# Antibody replacements against large ribosomal subunit protein bL12

Target, large ribosomal subunit protein bL12: MAIAKEDILAAVEGMTVLELNELVKAFEEKFGVSAAAVAVAGPAGGGAAAAAEEKTEFTVVLAEAGANKVSVIKAVRELTGLGLKEAKDLVDGAPKPIKEGVDKAAAEEAKKKLEEAGAKVEVK

Starting antibody Fv, numbered sequentially along each chain: VH: QVQLVQSGAEVKKPGSSVKVSCKASGGTFSDYDYHWVRQAPGQGLEWMGGIYPDIGATDYNQRFKGRVTITADESTSTAYMELSSLRSEDTAVYYCARDNSEDGVFYFIAYWGQGTLVTVSS VL: DIVMTQTPLSLSVTPGQPASISCRSSQSLVNLFGNIILHWYLQKPGQSPQLLIYFASNRASGVPDRFSGSGSGTDFTLKISRVEAEDVGVYYCMQQFDPPYTFGQGTKLEIK

Predicted structure:
Amino acid sequence: MAIAKEDILAAVEGMTVLELNELVKAFEEKFGVSAAAVAVAGPAGGGAAAAAEEKTEFTVVLAEAGANKVSVIKAVRELTGLGLKEAKDLVDGAPKPIKEGVDKAAAEEAKKKLEEAGAKVEVK
Amino acid sequence: QVQLVQSGAEVKKPGSSVKVSCKASGGTFSDYDYHWVRQAPGQGLEWMGGIYPDIGATDYNQRFKGRVTITADESTSTAYMELSSLRSEDTAVYYCARDNSEDGVFYFIAYWGQGTLVTVSS
Amino acid sequence: DIVMTQTPLSLSVTPGQPASISCRSSQSLVNLFGNIILHWYLQKPGQSPQLLIYFASNRASGVPDRFSGSGSGTDFTLKISRVEAEDVGVYYCMQQFDPPYTFGQGTKLEIK
Repeated sequence: MAIAKEDILAAVEGMTVLELNELVKAFEEKFGVSAAAVAVAGPAGGGAAAAAEEKTEFTVVLAEAGANKVSVIKAVRELTGLGLKEAKDLVDGAPKPIKEGVDKAAAEEAKKKLEEAGAKVEVK
Repeated sequence: QVQLVQSGAEVKKPGSSVKVSCKASGGTFSDYDYHWVRQAPGQGLEWMGGIYPDIGATDYNQRFKGRVTITADESTSTAYMELSSLRSEDTAVYYCARDNSEDGVFYFIAYWGQGTLVTVSS
Repeated sequence: DIVMTQTPLSLSVTPGQPASISCRSSQSLVNLFGNIILHWYLQKPGQSPQLLIYFASNRASGVPDRFSGSGSGTDFTLKISRVEAEDVGVYYCMQQFDPPYTFGQGTKLEIK
């Protein structure tokens, strides 16, 4: 039997802020998601915090190869597994997207590795 | 049809150097990356470094602290690995290996030479 | 350095029976394109290593279909559905994700 929405709301209304916080953490763990940055208001309710819409897909763009193209080509090959010719063409063709539709963590890691090799990278 | 033929076994004294060759056939030499991997008696495999001839790049395992030098000679289609300041712990079989690119897009180490036994003893 | 851990280190199998070898990496081996940069090699007695599986699950050319690989970003498995006498040797997993490239300790497969 499905629990009625009204019963869930009633249970939540009876919770302390601590209990509600634990419930949110349990949801995050169970469903593998992170709650948006929302201010949890107490029972009196303060100003509203709007959940910011988070971008979930990013494009890693090689903006500039920099002075050390060889290091950048190696980094591109390690990040992508591309063959040497394909990686050279990508780096020589900068500014150029390397990969679209990646999550934020993957995009930032790729940016870090390419910048360590001397490239200028944009995550869009 | 890919072949990697290595130079013969060597016996060396501590403190000396050894240079192992790896002659490649089956394709254009500079289209591929070459790697050196060693195996001490009864032990596992240890990557030493690699060379990317087309871009003139090398990469080394820092464990060897600059004792390894990897070079290539495109005119003879030969890769080389030189290990200096030899110790008894360097007694091993040294393999060269080549990446494969089935479609020119993605690379992975696929082909191995026959190995070269280097024995370091007083 | 990425640590590669194999289990078991030794395996004794009756011919015709299945075998399974595990490999675990100290970090994810999934690259920007979603490929898992994990390879499996077999070193038969007295021979050089030979490639069996690349990118966790792709059989190399000429490798029998009784060999299969699978895995996630850090946990990988090589399976032999029916072990044959020619499968004797030491099996290594290897990461080619981030230098220095590293191998597991090896799993020695024997026929009993």

All structures and binding changes here are computed predictions, not experimental observations.

## Step 1: light N31->V

If the starting design acquires light N31->V, which way does binding move?

Prediction: Downward, most likely. In CDR-L1, asparagine hydrogen bonds to the backbone of target T80. Valine rests against target L79 and T80 but has no polar group to make that bond, which probably explains the loss. The starting design remains the incumbent, the best so far.

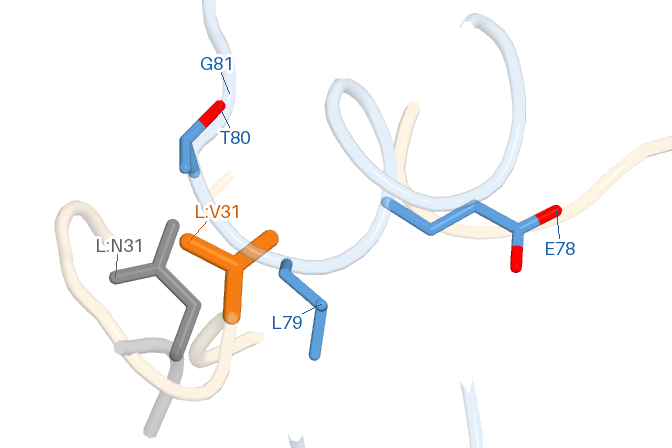
Light N31->V beside target E78 to G81, with the old side chain gray, the new one orange and target residues blue. The close-ups each come from a single predicted structure, whose polar contacts are dashed; the text follows the consensus of the predictions, so the two can differ.

## Step 2: heavy D54->E

Does heavy D54->E strengthen or weaken the complex?

Prediction: Strengthens it slightly. The CDR-H2 aspartate touches target L84 and forms a salt bridge with target K88, whereas the longer glutamate finds no steady partner in this model. The contacts do not explain the gain. Heavy E54 joins the incumbent.

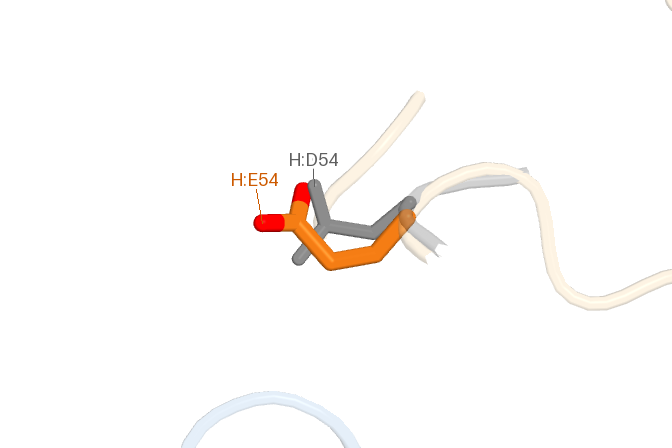
Heavy D54->E, with the old binder overlaid on the new pose and no target residue near enough to draw.

## Step 3: heavy D59->W

Would heavy D59->W make the incumbent a worse binder or a better one?

Prediction: Neither. The CDR-H2 aspartate pairs with target K74 but lies near the like charge of target E78. Tryptophan packs against both, so added contact and relieved repulsion may offset the lost salt bridge. The incumbent stays.

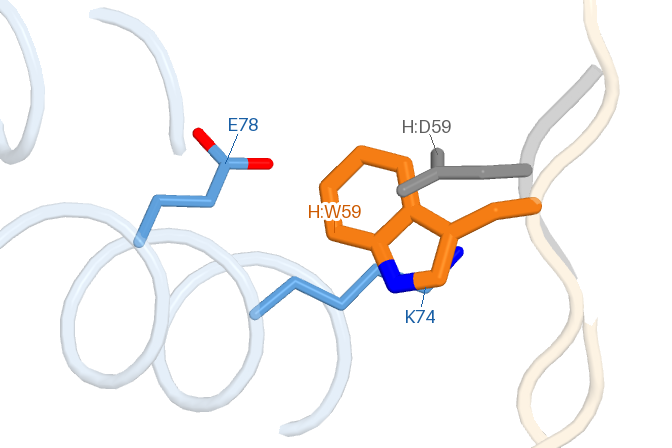
Heavy D59->W with target K74 and E78.

## Step 4: light F55->I

If the incumbent acquires light F55->I, where does binding go?

Prediction: Probably nowhere. Neither the aromatic ring nor the smaller isoleucine holds a target contact from this CDR-L2 position, which may explain the tolerance. The replacement is dropped.

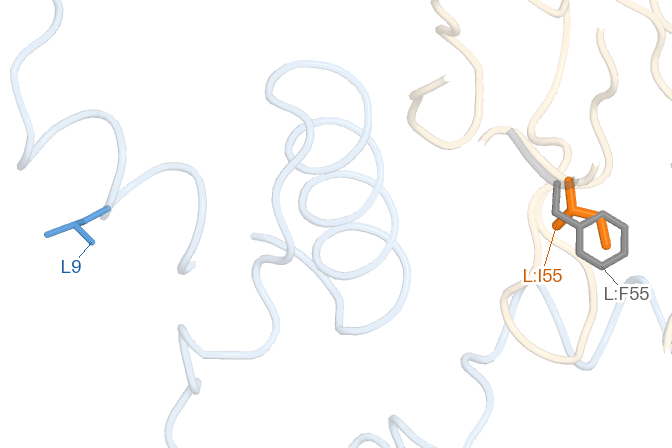
Light F55->I with target L9.

## Step 5: light N58->S

Does light N58->S tighten or loosen the complex?

Prediction: Does neither. Asparagine and serine both lack a steady target partner here in CDR-L2, so shortening the polar side chain seems to matter little. The incumbent stands.

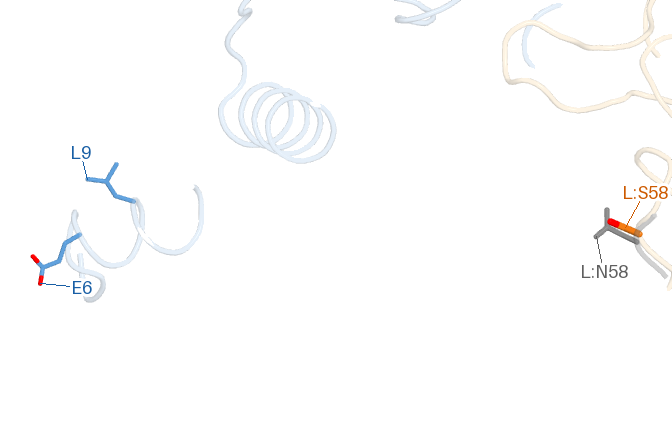
Light N58->S with target E6 and L9.

## Step 6: heavy N100->Y

Would binding be worse or better with heavy N100->Y?

Prediction: About the same. Tyrosine offers far more surface than asparagine, but neither settles against the target from this CDR-H3 position. The incumbent keeps asparagine.

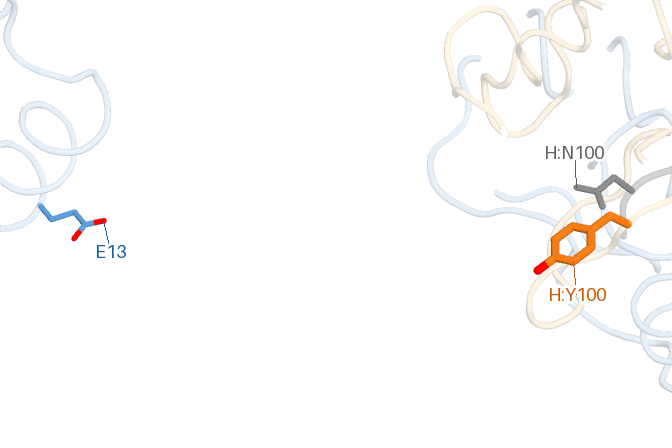
Heavy N100->Y with target E13.

## Step 7: heavy D103->E

Suppose the incumbent takes on heavy D103->E: which way does binding move?

Prediction: Upward, most likely. Neither acid contacts the target steadily from CDR-H3. Elsewhere, heavy V105 gains contact with target E86, heavy Y107 with target L82, and light L32 with target A106. The extra methylene may act indirectly by reseating the loop. Heavy E103 is carried forward.

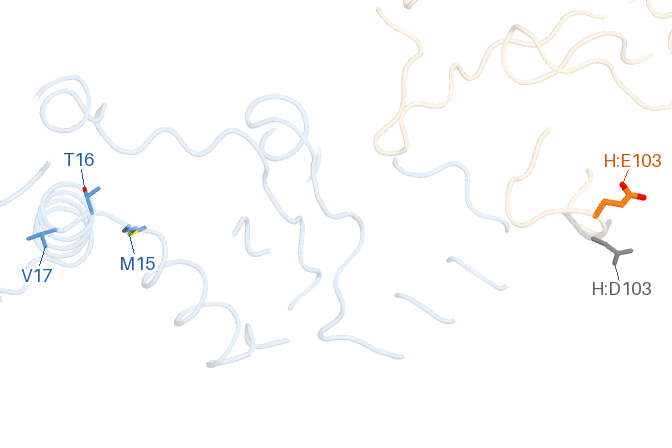
Heavy D103->E with target M15, T16 and V17.

## Step 8: light F97->Y

Does light F97->Y strengthen or weaken the complex?

Prediction: Neither. The CDR-L3 phenylalanine only grazes target E78, while tyrosine hydrogen bonds to target E109. That bond may do little more than replace bonds to water. The incumbent is unchanged.

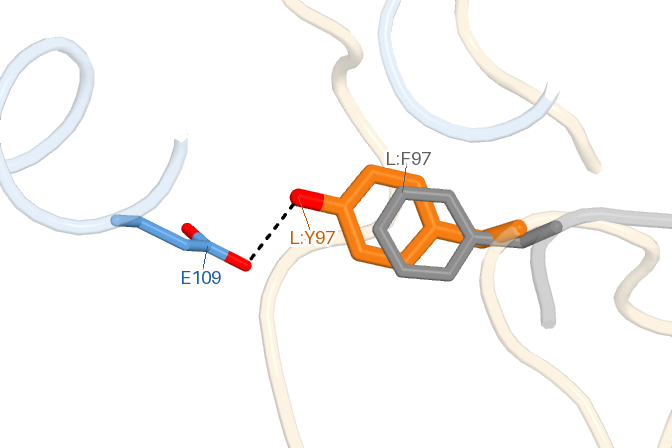
Light F97->Y with target E109.

## Step 9: heavy D33->M

Would heavy D33->M make this antibody worse at binding or better?

Prediction: Worse. The CDR-H1 aspartate forms a salt bridge with target R77, which neutral methionine merely brushes. Losing the charge pair is the likely cost, and aspartate stays.

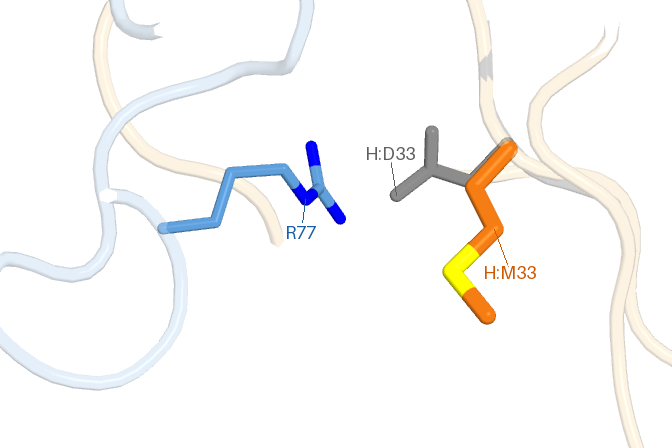
Heavy D33->M with target R77, the old binder overlaid on the new pose.

## Step 10: light N31->L

With light N31->L in the incumbent, which direction does binding take?

Prediction: Downward, most likely. Leucine preserves packing against target L79 and T80 but loses the hydrogen bond to the latter's backbone. As with valine, nonpolar contact seems a poor substitute. The incumbent holds.

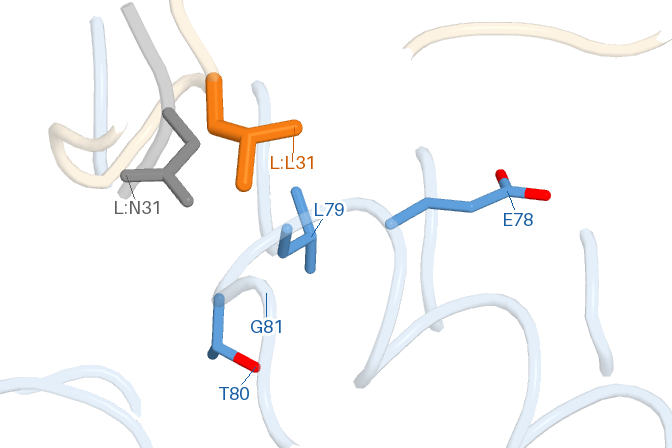
Light N31->L with target E78 to G81.

## Step 11: light N31->L and light F33->L

Do light N31->L and light F33->L together strengthen or weaken the complex?

Prediction: Weaken it greatly. The hydrogen bond to target T80 disappears again. Light L33 keeps the phenylalanine's contacts with target T80 and K99 and adds target G14, M15 and T16. Since light N31->L alone costs less, the aromatic ring probably supplies a fit that leucine lacks, at least in this pairing. Neither replacement is kept.

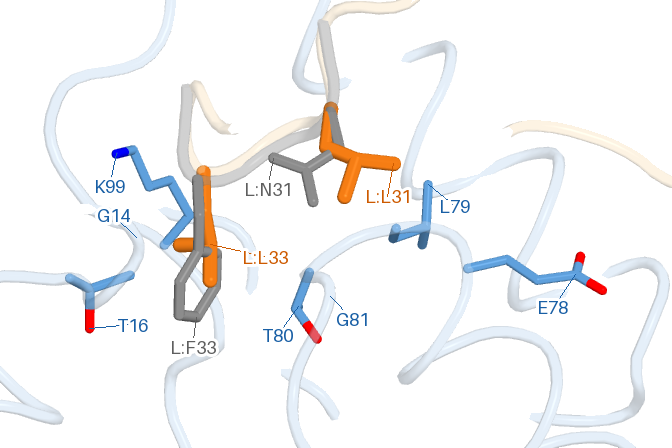
Light N31->L and F33->L with target G14, T16, E78 to G81 and K99, the old binder overlaid on the new pose.

## Step 12: heavy I55->W

Would heavy I55->W leave the incumbent a worse binder or a better one?

Prediction: Far worse. The CDR-H2 isoleucine nestles against a hydrophobic patch of target V70, I73 and L84. Tryptophan may be too bulky, but the antibody can no longer be placed reliably, so its contacts are unknown. Isoleucine stays.

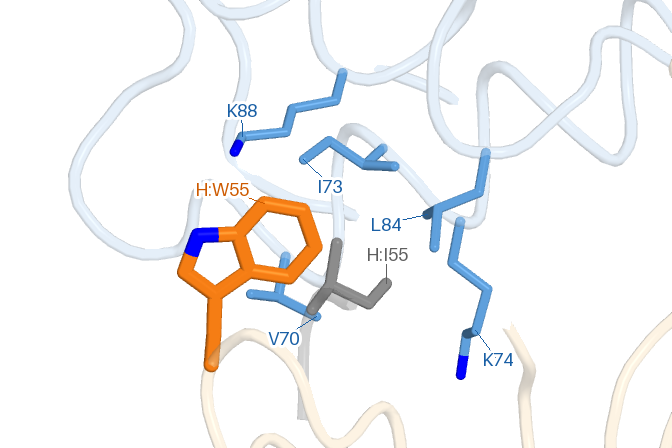
Heavy I55->W with target V70, I73, K74, L84 and K88.

## Step 13: heavy V105->P and light N31->L

If the incumbent acquires heavy V105->P and light N31->L, where does binding go?

Prediction: Downward, most likely. In CDR-H3, proline retains valine's packing against target L82 and E86 and its backbone hydrogen bond with target G83. Light L31 again lacks the bond to target T80. The outcome resembles that of light N31->L alone, suggesting proline changes little. Both are dropped.

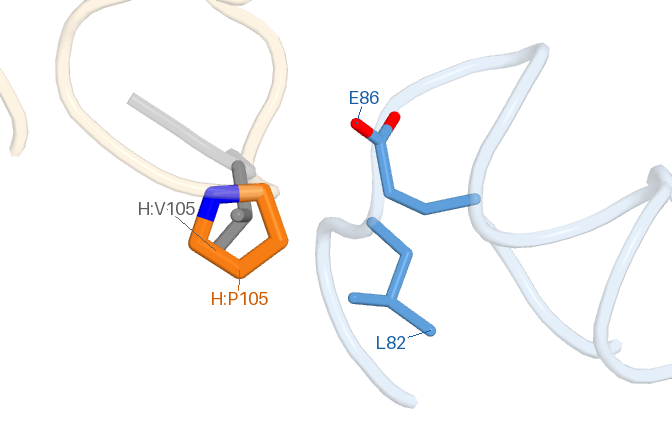
Heavy V105->P with target L82 and E86.

## Step 14: heavy S101->N and heavy V105->P

Do heavy S101->N and heavy V105->P tighten or loosen the complex?

Prediction: Loosen it. Serine has no steady contact, and asparagine only skims target G83. Proline keeps the backbone bond to that glycine but packs against target V24 and F27 instead of L82 and E86, while heavy Y107 loses its backbone bond to target G81. CDR-H3 may be displaced, though neither replacement can be blamed alone. The incumbent stands.

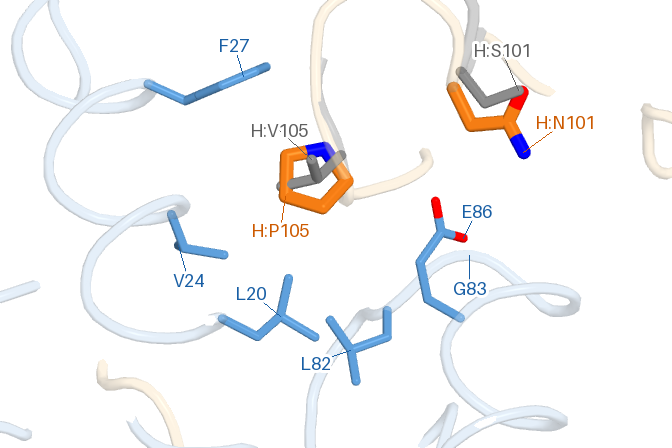
Heavy S101->N and V105->P with target L20, V24, F27, L82, G83 and E86, the old binder overlaid on the new pose.

## Step 15: heavy I55->L

Would binding be worse or better with heavy I55->L?

Prediction: Neither better nor worse. Leucine gives up target V70 but still meets target I73 and L84, so a similarly sized aliphatic side chain appears sufficient. The incumbent keeps isoleucine.

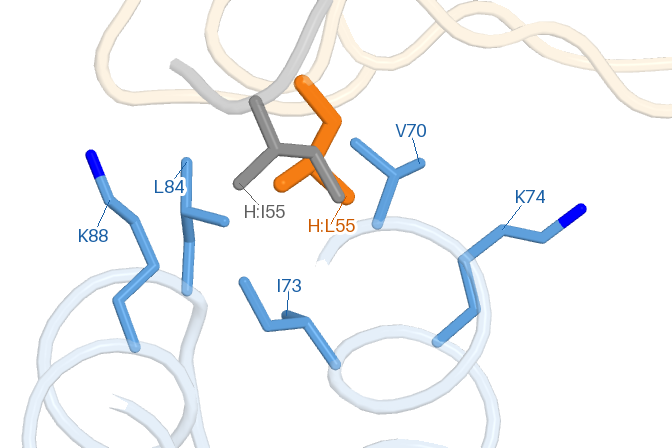
Heavy I55->L with target V70, I73, K74, L84 and K88.

## Step 16: heavy Y52->I and light D98->Q

Suppose the incumbent takes on heavy Y52->I and light D98->Q: which way does binding move?

Prediction: Upward, most likely. In CDR-H2, tyrosine only brushes target K74, R77 and L84, whereas isoleucine packs against that leucine. In CDR-L3, aspartate pairs with target K113 but sits near acidic target E78, while neutral glutamine has no steady contact. Closer packing, reduced repulsion or both may be responsible, since neither replacement is tested alone. Both enter the incumbent.

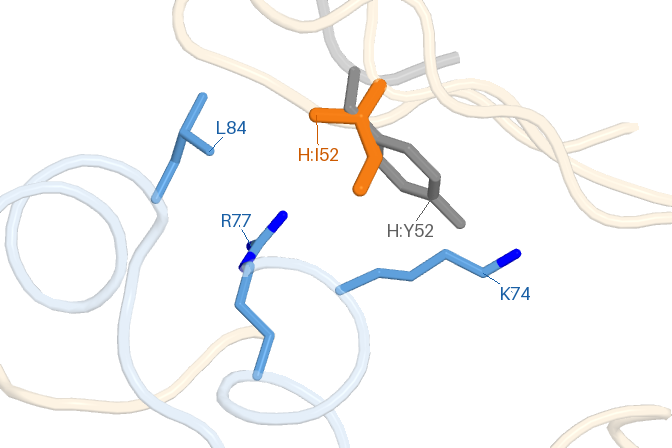
Heavy Y52->I with target K74, R77 and L84.

## Step 17: light N35->Q

Does light N35->Q strengthen or weaken the complex?

Prediction: Weakens it. The CDR-L1 asparagine has no steady target contact, and the longer glutamine just reaches target T80. Heavy V105 loses a backbone bond to target L82, but the local contacts offer no clear explanation. The incumbent stays.

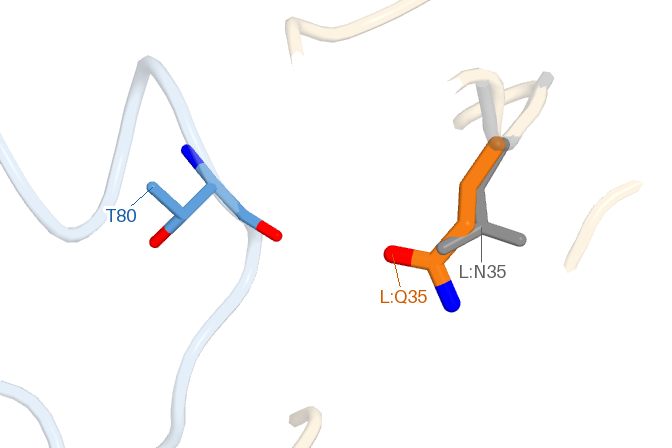
Light N35->Q with target T80.

## Heavy Y52->I, D54->E, D103->E and light D98->Q together

The overall best design carries these four replacements and is predicted to bind far better than the start, with moderate confidence in its modelled interface.

Final sequence: VH: QVQLVQSGAEVKKPGSSVKVSCKASGGTFSDYDYHWVRQAPGQGLEWMGGIIPEIGATDYNQRFKGRVTITADESTSTAYMELSSLRSEDTAVYYCARDNSEEGVFYFIAYWGQGTLVTVSS VL: DIVMTQTPLSLSVTPGQPASISCRSSQSLVNLFGNIILHWYLQKPGQSPQLLIYFASNRASGVPDRFSGSGSGTDFTLKISRVEAEDVGVYYCMQQFQPPYTFGQGTKLEIK

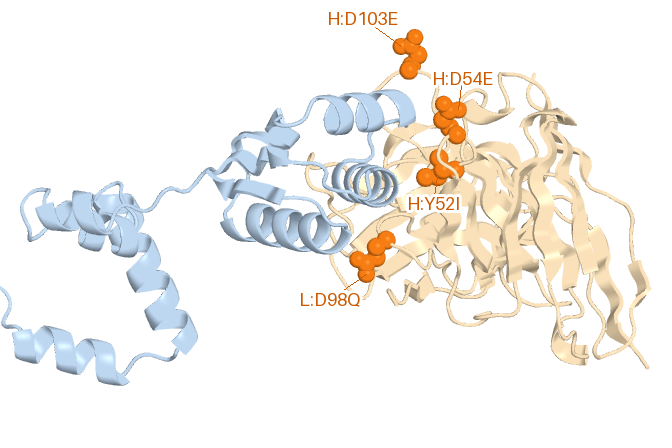
The whole final complex, with the target pale blue, the binder pale orange and side chains that differ from the start as orange spheres.

## What this target wants from a binder

The predictions favor acids facing the target's basic residues: heavy D33 at target R77, heavy E54 at target K88 and heavy D59 at target K74. The first pair has the clearest support, while the last tolerates tryptophan. The hydrophobic patch around target L84 suits isoleucine or leucine at heavy 55.

Along target L79 to G83, the models favor hydrogen bonds to the backbone, made by the side chain of light N31 and the backbones of light L32, heavy V105 and heavy Y107, with aromatic light F33 alongside. They also favor glutamate at heavy 103, apparently indirectly, and isoleucine at heavy 52 combined with neutral glutamine at light 98.

To preserve predicted binding, avoid aliphatic residues at light 31, especially with the ring at light 33 removed. Also avoid losing the charge at heavy 33, placing tryptophan at heavy 55, lengthening light N35, or combining heavy N101 with heavy P105.